# Side-chain changes in a minibinder modelled against the thioesterase PaaI

The starting design was a 63-residue minibinder directed at the bacterial hydroxyphenylacetyl-CoA thioesterase PaaI. Nothing was tested at the bench: all structures and effects on binding are model predictions.

Target sequence: MFDRDTASKALGIELLDAGNGEATLRMRVTGDMLNGHAMTHGGYVFMLADTAFACACNSHGPVTVAAGADISFVRPTKAGDVLMAYAKERVTRGRSGLYDVTVTCEGDVVAEFRGRSRTIGERAS

Starting binder: SDDVVENDGYRVARDRDADGQPVVYMRNLRTDETVTVVINDEIDDEDFRVFALAFARRYGFLE

A model of the two together, with the target as the first chain:
């Protein structure tokens, strides 16, 4: 799944580990990601978190997509920062799942994301 | 509109939900699937445009 994600790879998003409803990803903030105040646009932080969510919910095998999400931006980041995204499954029920993603920089939380997933390609085992 | 980014594959809009929370709403116009993201802060015009482009690139529109 991540291997075919050319948009995420173009941003330098790296998959470090995925499995069992979890995923760990990394992204370095580049100058091209900054707003006029030299802070990272939230859209790039969202994309990192959403990619981590996608990797986690698809880690079981069946094709699974986002049904919705919420994100809170806790603190700004800047060029050169290395962001880590840690996605964890909270609960699954039938075709639906709930996942939390925490994005950190040097261990400090920079964003919190919650995603709702829906399995669409195969029935749940 | 400054609140909508659209082409023939997708529509991304910013709006507010019934509780007044900022949301970004994307519809995949080929599948009619929708994704709503609640943003727990205000987003300005520059951030919205970047968010919309990130959404469009992420969810399967041609590169």
């Amino acid at each position: 799944m991540f291997d075919r994600d050319t948009a995420s790879k173009a941003l330098g998003i790296e998959l470090l580990d995925a499995g069992n409803g979890e995923a760990t990803l990394r992204m370095r903030v580049t100058g091209d990601m900054l707003n006029g105040h030299a802070m990272t646009h939230g859209g790039y932080v969202f994309m990192l978190a959403d990619t981590a969510f996608a990797c986690a919910c698809n880690s079981h095998g069946p094709v699974t997509v986002a049904a919705g999400a919420d994100i809170s931006f806790v603190r700004p980041t800047k060029a050169g920062d290395v962001l880590m995204a840690y996605a964890k499954e909270r609960v699954t029920r039938g075709r639906s799942g709930l996942y939390d993603v925490t994005v950190t920089c040097e261990g400090d939380v920079v964003a919190e994301f919650r995603g709702r997933s829906r399995t669409i390609g195969e029935r749940a085992s | 509109s400054d609140d909508v980014v659209e082409n023939d594959g997708y529509r991304v809009a910013r709006d507010r939900d019934a509780d007044g929370q900022p949301v970004v709403y994307m519809r995949n116009l080929r599948t009619d699937e929708t994704v709503t993201v609640v943003i727990n802060d205000e987003i300005d015009d520059e951030d919205f445009r970047v968010f919309a482009l990130a959404f469009a690139r992420r969810y399967g529109f041609l590169e």

The binder's fourth strand ran alongside target residues A66 to F73, with binder T36, V38 and the adjoining loop residue N40 making backbone hydrogen bonds to target A69 and I71. Its helix lay across the target surface from H41 to D50, with polar contacts at either end and mostly nonpolar ones between.

Each step was compared with the baseline, the best design up to that point. All changes refer to binder residues.

## Step 1: I39→L, D47→L, R58→K

Strand residue I39 rested against target F73. On the helix, D47 hydrogen-bonded to target H41, and R58 formed a salt bridge and a hydrogen bond with target D50. The variant was far inferior by the score and could not be placed reliably on the target. Leucine cannot hydrogen-bond through its side chain and lysine offers fewer donors than arginine, so both ends of the helix may have been loosened.

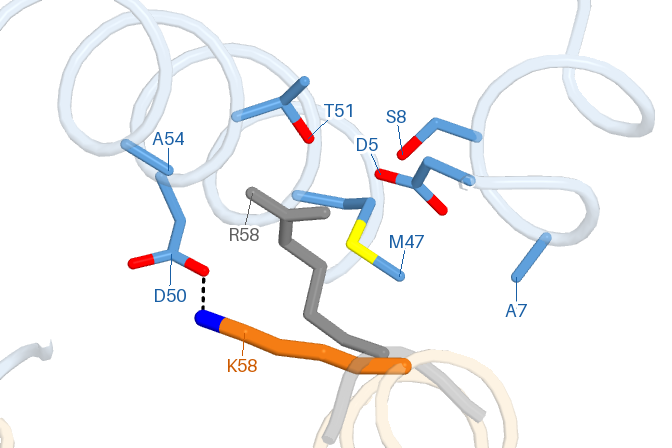
R58→K near target M47, D50 and T51, with the old side chain gray, the new one orange and target residues blue. Dashes in these pictures mark polar contacts in a single prediction; only those that persist from model to model count as bonds in the text.

## Step 2: E33→A, V35→I, V38→I

Along the fourth strand, E33 had no lasting target contact, V35 touched target A66, and V38 paired with target A69 and I71 while lying against D70. Predicted affinity stayed about level, and the baseline was retained. I35 only grazed the target, and I38 kept the I71 bond but not the one to A69. The extra bulk apparently offered no net advantage.

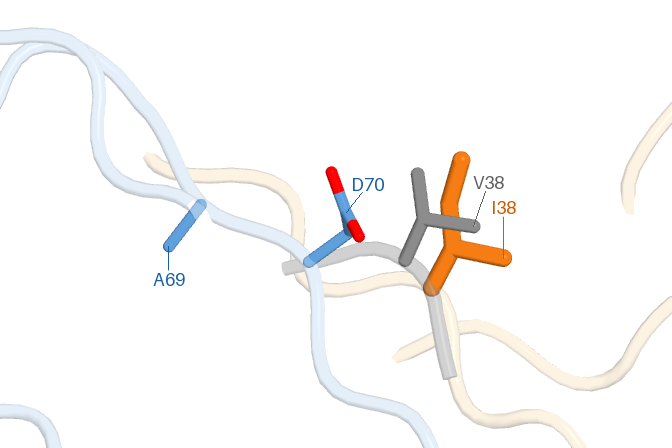
V38→I beside target A69 and D70.

## Step 3: V38→T, F51→W, A54→L

V38 lay in the paired strand beside target D70. On the helix, F51 covered target G42, G43 and F46, while A54 reached only target M47. Together the changes were predicted to stabilize the complex, and they entered the baseline.

T38 preserved the pairing, W51 covered the same patch with a larger ring, and L54 extended to target L11, G43 and Y44. Binder N40 traded hydrogen bonds to target I71 and S72 for one to the F73 backbone. Glycines leave room for bulky partners, so fuller burial of this surface was a plausible source of the gain.

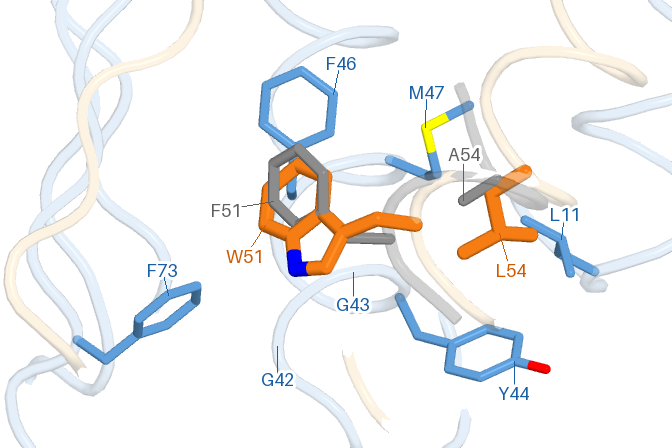
F51→W and A54→L over target L11, G42, G43, Y44, F46 and M47.

## Step 4: N40→S, E46→A, D47→E

Loop residue N40 bonded to the backbone of target I71 and F73, while helix residues E46 and D47 both met target H41. The combination was predicted to be harmless but brought no gain, and was not kept. S40 reproduced the asparagine's contacts, and E47 reached the target G42 backbone, but A46 nearly lost touch with H41. Gains and losses may have cancelled.

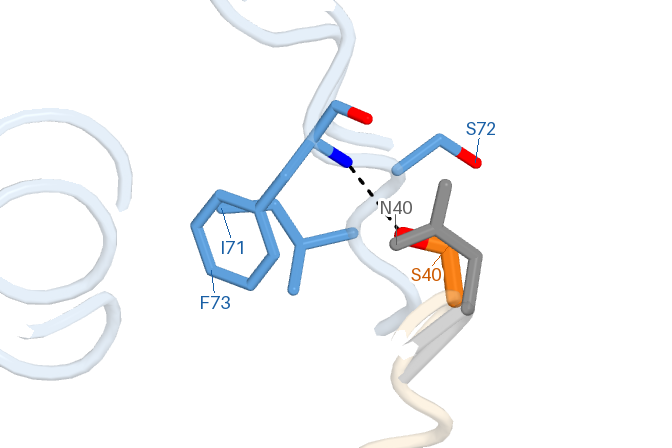
N40→S next to target I71, S72 and F73.

## Step 5: D41→M, D47→E

D41, in the loop after the strand, only brushed target F73, and D47 hydrogen-bonded to target H41. Predicted affinity rose, and both changes were carried forward.

M41 settled against F73, a more natural partner for methionine than for a charged residue. E47, longer than aspartate by a methylene, kept the H41 bond and added bonds to the backbone of target G42 and G43. These glycines begin a helix, where free amide groups typically welcome a carboxylate. Either change could have contributed.

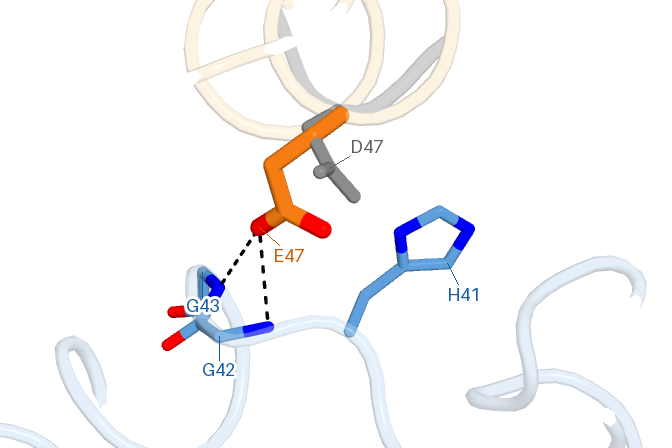
D47→E with target H41, G42 and G43.

## Step 6: W51→F, L54→A

W51 lay over target G42, G43 and F46, and L54 spanned target L11, G43, Y44 and M47. Restoring the original residues was predicted to be harmful, so the baseline stood. F51 still covered its patch and also touched target F73, but A54 reached only M47. This supported the value of the larger pair, with the visible loss at position 54.

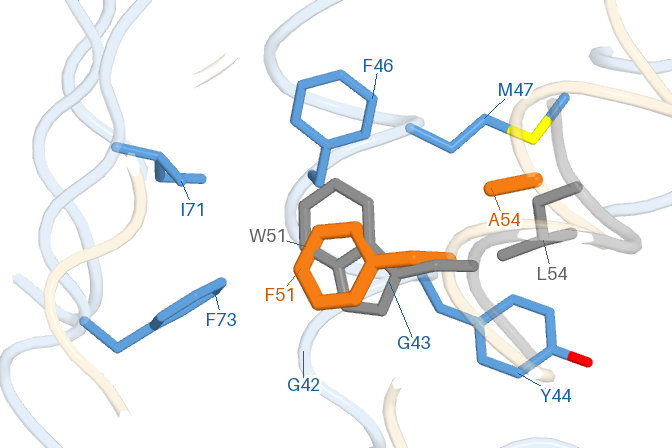
W51→F and L54→A facing target G42, G43, Y44, F46 and M47.

## Step 7: V5→I

V5, in the first strand, lay outside the interface. The variant was indistinguishable from the baseline by the score and was set aside. I5 also stayed clear of the target, as might be expected of so conservative a change.

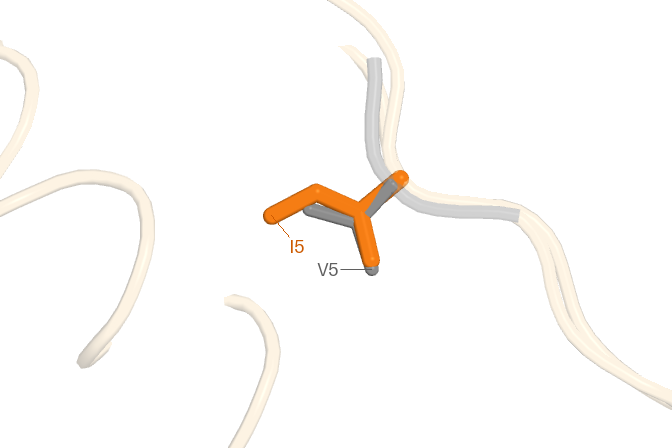
V5→I, with no target residue near enough to show.

## Step 8: N40→V

N40 touched target S72 and hydrogen-bonded to the backbone of I71 and F73. With this single change, predicted affinity fell sharply. V40 retained the I71 and S72 contacts but lost the F73 bond, and binder L54 slipped away from target L11. Since serine had preserved that bond in step 4, the position appeared to need a compact polar side chain.

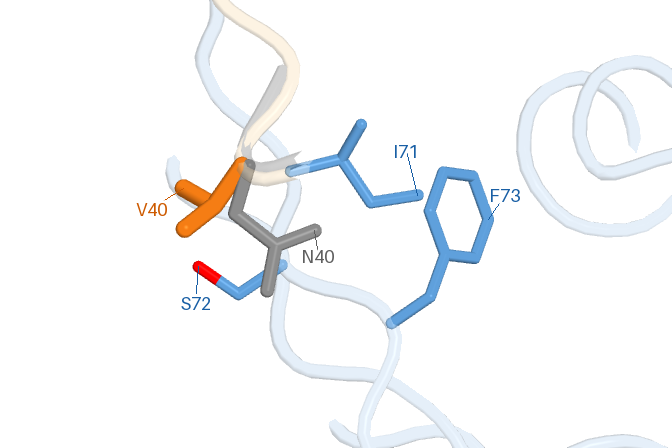
N40→V alongside target I71, S72 and F73.

## Step 9: M26→V, A56→L, F61→T

M26 in the third strand, A56 in the helix and F61 in the tail all lacked persistent target contacts. The variant was superior by the score and became the baseline. The new residues did not engage the target either, so contacts did not explain the gain; an effect on the binder's own fold was possible.

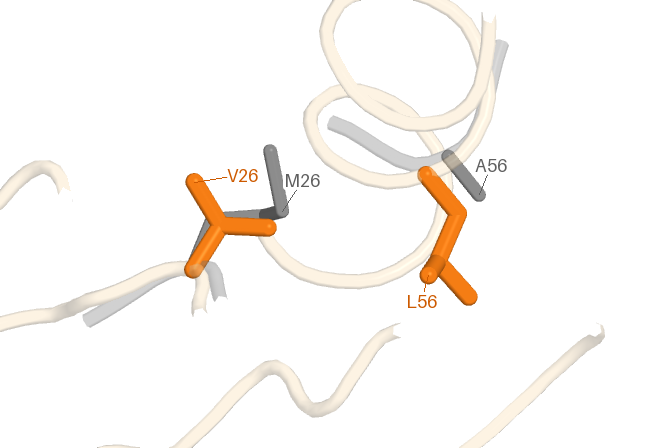
M26→V and A56→L, with no target residue within drawing range.

## Step 10: E47→M

E47 hydrogen-bonded to target H41 and the backbone of G42 and G43. The change was predicted to destabilize the complex severely and was dropped. The methionine held no lasting contact with the target. Because it has comparable reach but no carboxylate, this isolated change pointed to the polar end of glutamate as the important feature.

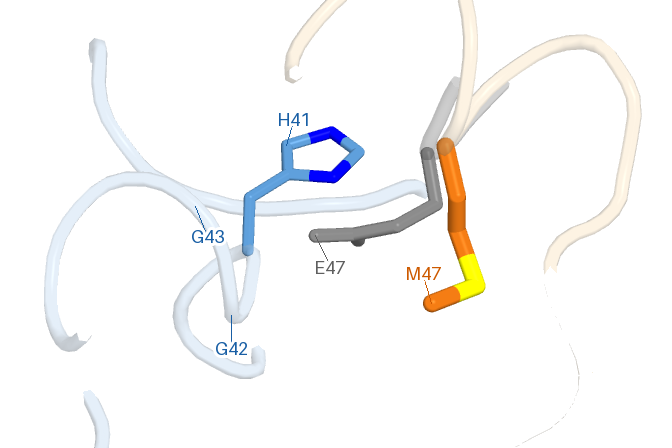
E47→M near target H41, G42 and G43.

## Step 11: V37→A, E47→Q, V50→I

Strand residue V37 touched target F46 and A69, E47 bonded to target H41 through G43, and helix residue V50 lay against target H41 and Y44. The variant was predicted to bind much more weakly and was discarded. A37 lost A69, Q47 barely reached H41, and I50 kept the valine's partners. The behavior of glutamine suggested that charge mattered at position 47, although the smaller residue 37 may have shared responsibility.

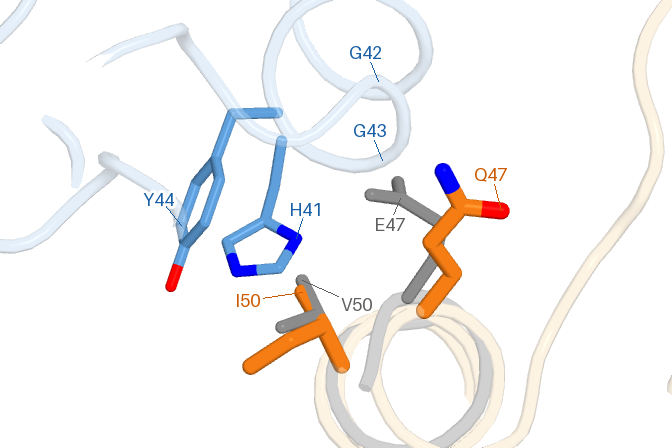
E47→Q and V50→I with target H41, G42, G43 and Y44.

## Step 12: V37→D, N40→K, E47→D

V37 sat against target F46 and A69, N40 held the end of the strand at target I71 to F73, and E47 engaged target H41 and the adjacent glycines. These changes were predicted to be very harmful and were not adopted.

The binder shifted: D37 now paired with target A67 and K40 with A69 and I71, while binder T36 and T38 lost their bonds to A69. D47 retained only H41. A charge facing the F46 ring would be costly to bury and may have helped push the strand out of register.

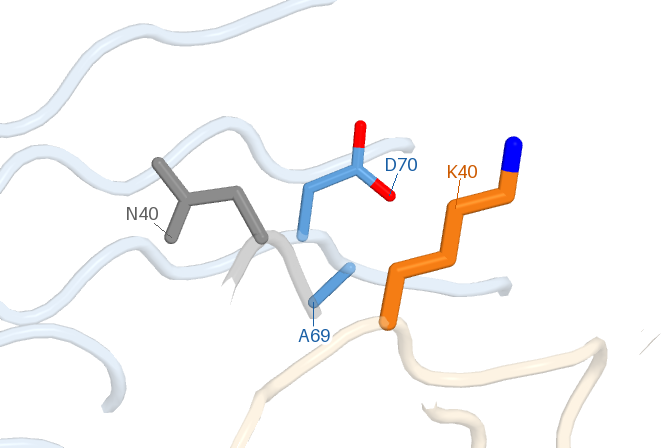
N40→K near target A69 and D70, with the old binder overlaid on the new pose.

## Step 13: E47→D, W51→F, L54→A

E47, W51 and L54 together covered the target from H41 to M47, with W51 also reaching target F73. Reverting all three left the design far inferior by the score. D47 lost the glycine backbone bonds, and A54 lost G43 and Y44. The drop exceeded that in step 6, suggesting that glutamate's length mattered, though the baseline had changed in between.

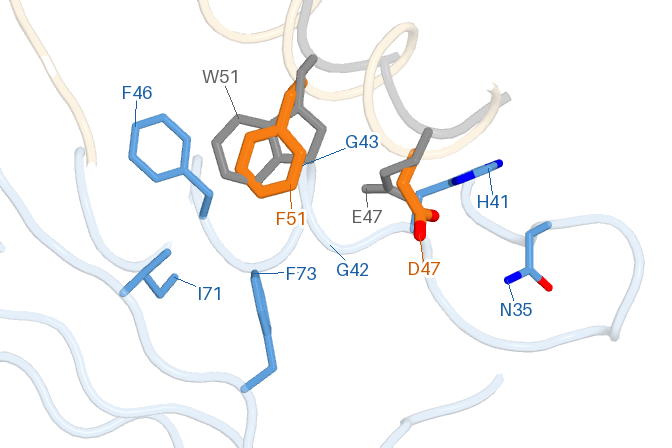
W51→F and E47→D near target H41, G42, G43, F46 and F73.

## Step 14: E46→K, R58→K, Y59→F

E46 touched target N35 and H41. R58 now formed salt bridges with target D5 and D50 and hydrogen bonds with S8 and T51, while its neighbor Y59 skimmed target D50 and A66. Predicted affinity fell, and the baseline was unchanged.

K58 kept the D50 bridge and a contact with target M47 but lost its other polar partners; K46 and F59 contributed little or no contact. Lysine probably could not replace arginine's branched set of donors, although the charge reversal at 46 could also have cost something.

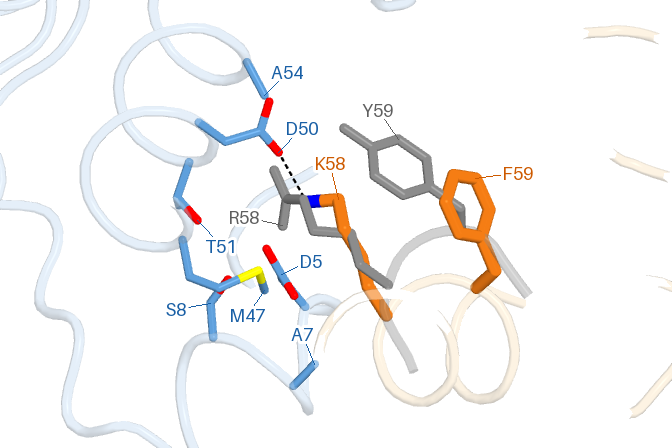
R58→K and Y59→F near target D5, S8, M47, D50 and T51.

## Step 15: E46→D, E47→D, V50→N

E46 met target N35 and H41, E47 bonded to target H41, G42 and G43, and V50 rested on target H41 and Y44. The set was predicted to destabilize the complex and was not retained. N50 gained a hydrogen bond to Y44, but D46 made only glancing contacts and D47 again missed the glycines. The new bond apparently did not make up for the lost reach.

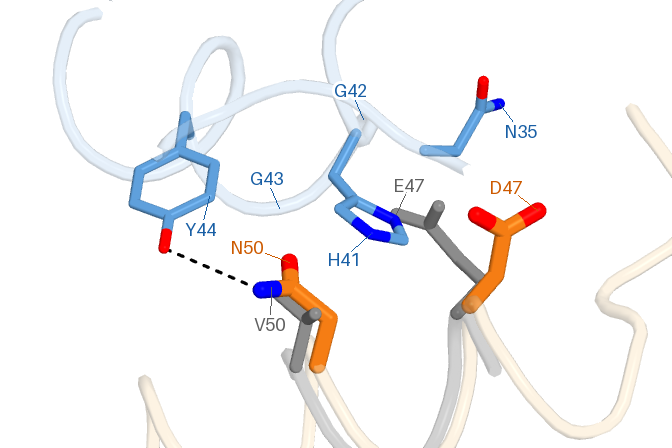
V50→N and E47→D beside target H41, G42, G43 and Y44.

## Step 16: E63→R

E63, the binder's last residue, had no regular partner on the target. The change was predicted to be helpful and joined the baseline. R63 found no partner either, leaving the gain unexplained by contacts. Making this acidic binder less negative may have had a longer-range effect.

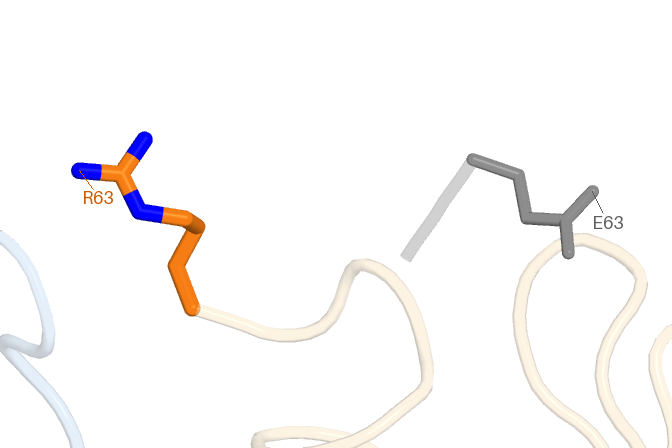
E63→R, with the old binder overlaid on the new pose and no target residue close enough to draw.

## Step 17: V37→R, T38→V, Y59→D

V37 faced target F46 and A69, T38 paired with target A69 and I71, and Y59 now hydrogen-bonded to target D50. Predicted affinity dropped steeply, and the variant was rejected.

R37 took over the backbone bond to A69, V38 turned toward F46 and I71, binder N40 lost its I71 bond, and D59 left the interface. Valine had paired normally at 38 in the starting design, so the charge at 37 was the likelier cause of the slipped strand, echoing step 12.

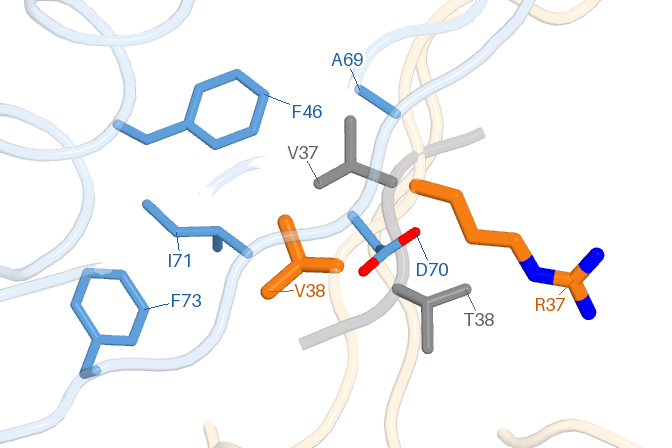
T38→V and V37→R near target F46, A69, D70 and I71.

## Step 18: E46→D, Y59→L

E46 touched target N35 and H41 and bonded to the G36 backbone, while Y59 bonded to target D50. The pair was predicted to be harmless, with no advantage over the baseline. D46 kept only a faint contact with H41, and L59 had none with the target, suggesting that the original interactions were dispensable.

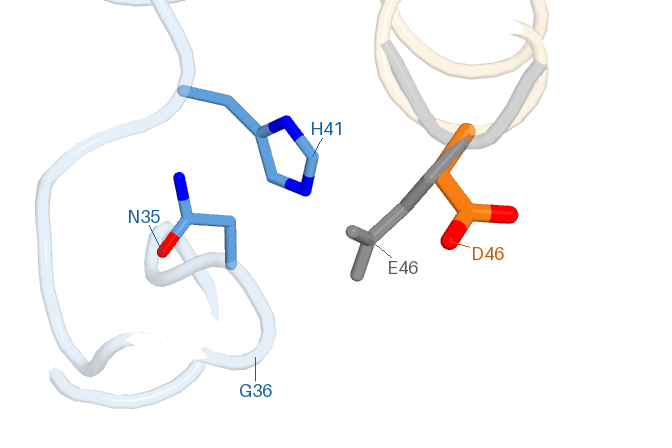
E46→D near target N35, G36 and H41.

## Best design and the preferences of the target

The best design was that of step 16, which was far superior to the start by the score and had a confidently modelled interface. It carried M26→V, V38→T, D41→M, D47→E, F51→W, A54→L, A56→L, F61→T and E63→R.

Final binder: SDDVVENDGYRVARDRDADGQPVVYVRNLRTDETVTVTINMEIDDEEFRVWALLFLRRYGTLR

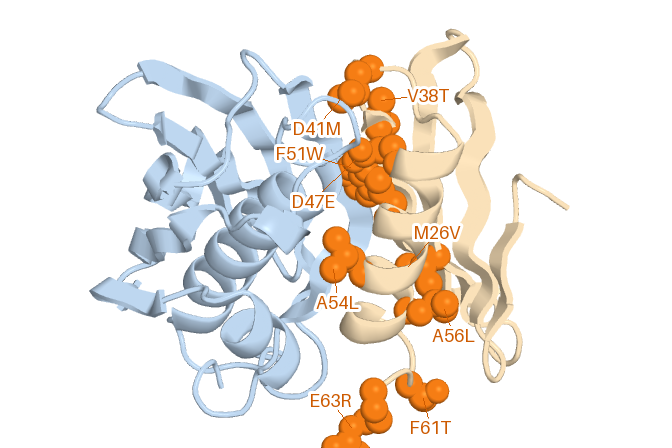
The final complex, with the target pale blue, the binder pale orange and side chains that differ from the start as orange spheres.

The predictions favored a strand paired in register with target A69 and I71, with a nonpolar valine at binder position 37 facing target F46. They favored a compact polar residue at 40 and hydrophobic residues at 39 and 41 against target F73. On the helix, they favored glutamate at 47 for target H41 and the G42 and G43 backbone, tryptophan and leucine at 51 and 54 over the neighboring nonpolar surface, and arginine at 58 for target D5 and D50. Positions 46 and 59 appeared more forgiving.

The changes to avoid, on these predictions, were valine at 40 and loss of the carboxylate at 47, each harmful alone. Charge at 37, aspartate in place of glutamate at 47, smaller residues at 51 and 54, and lysine at 58 were also disfavored, though only in combination with other changes.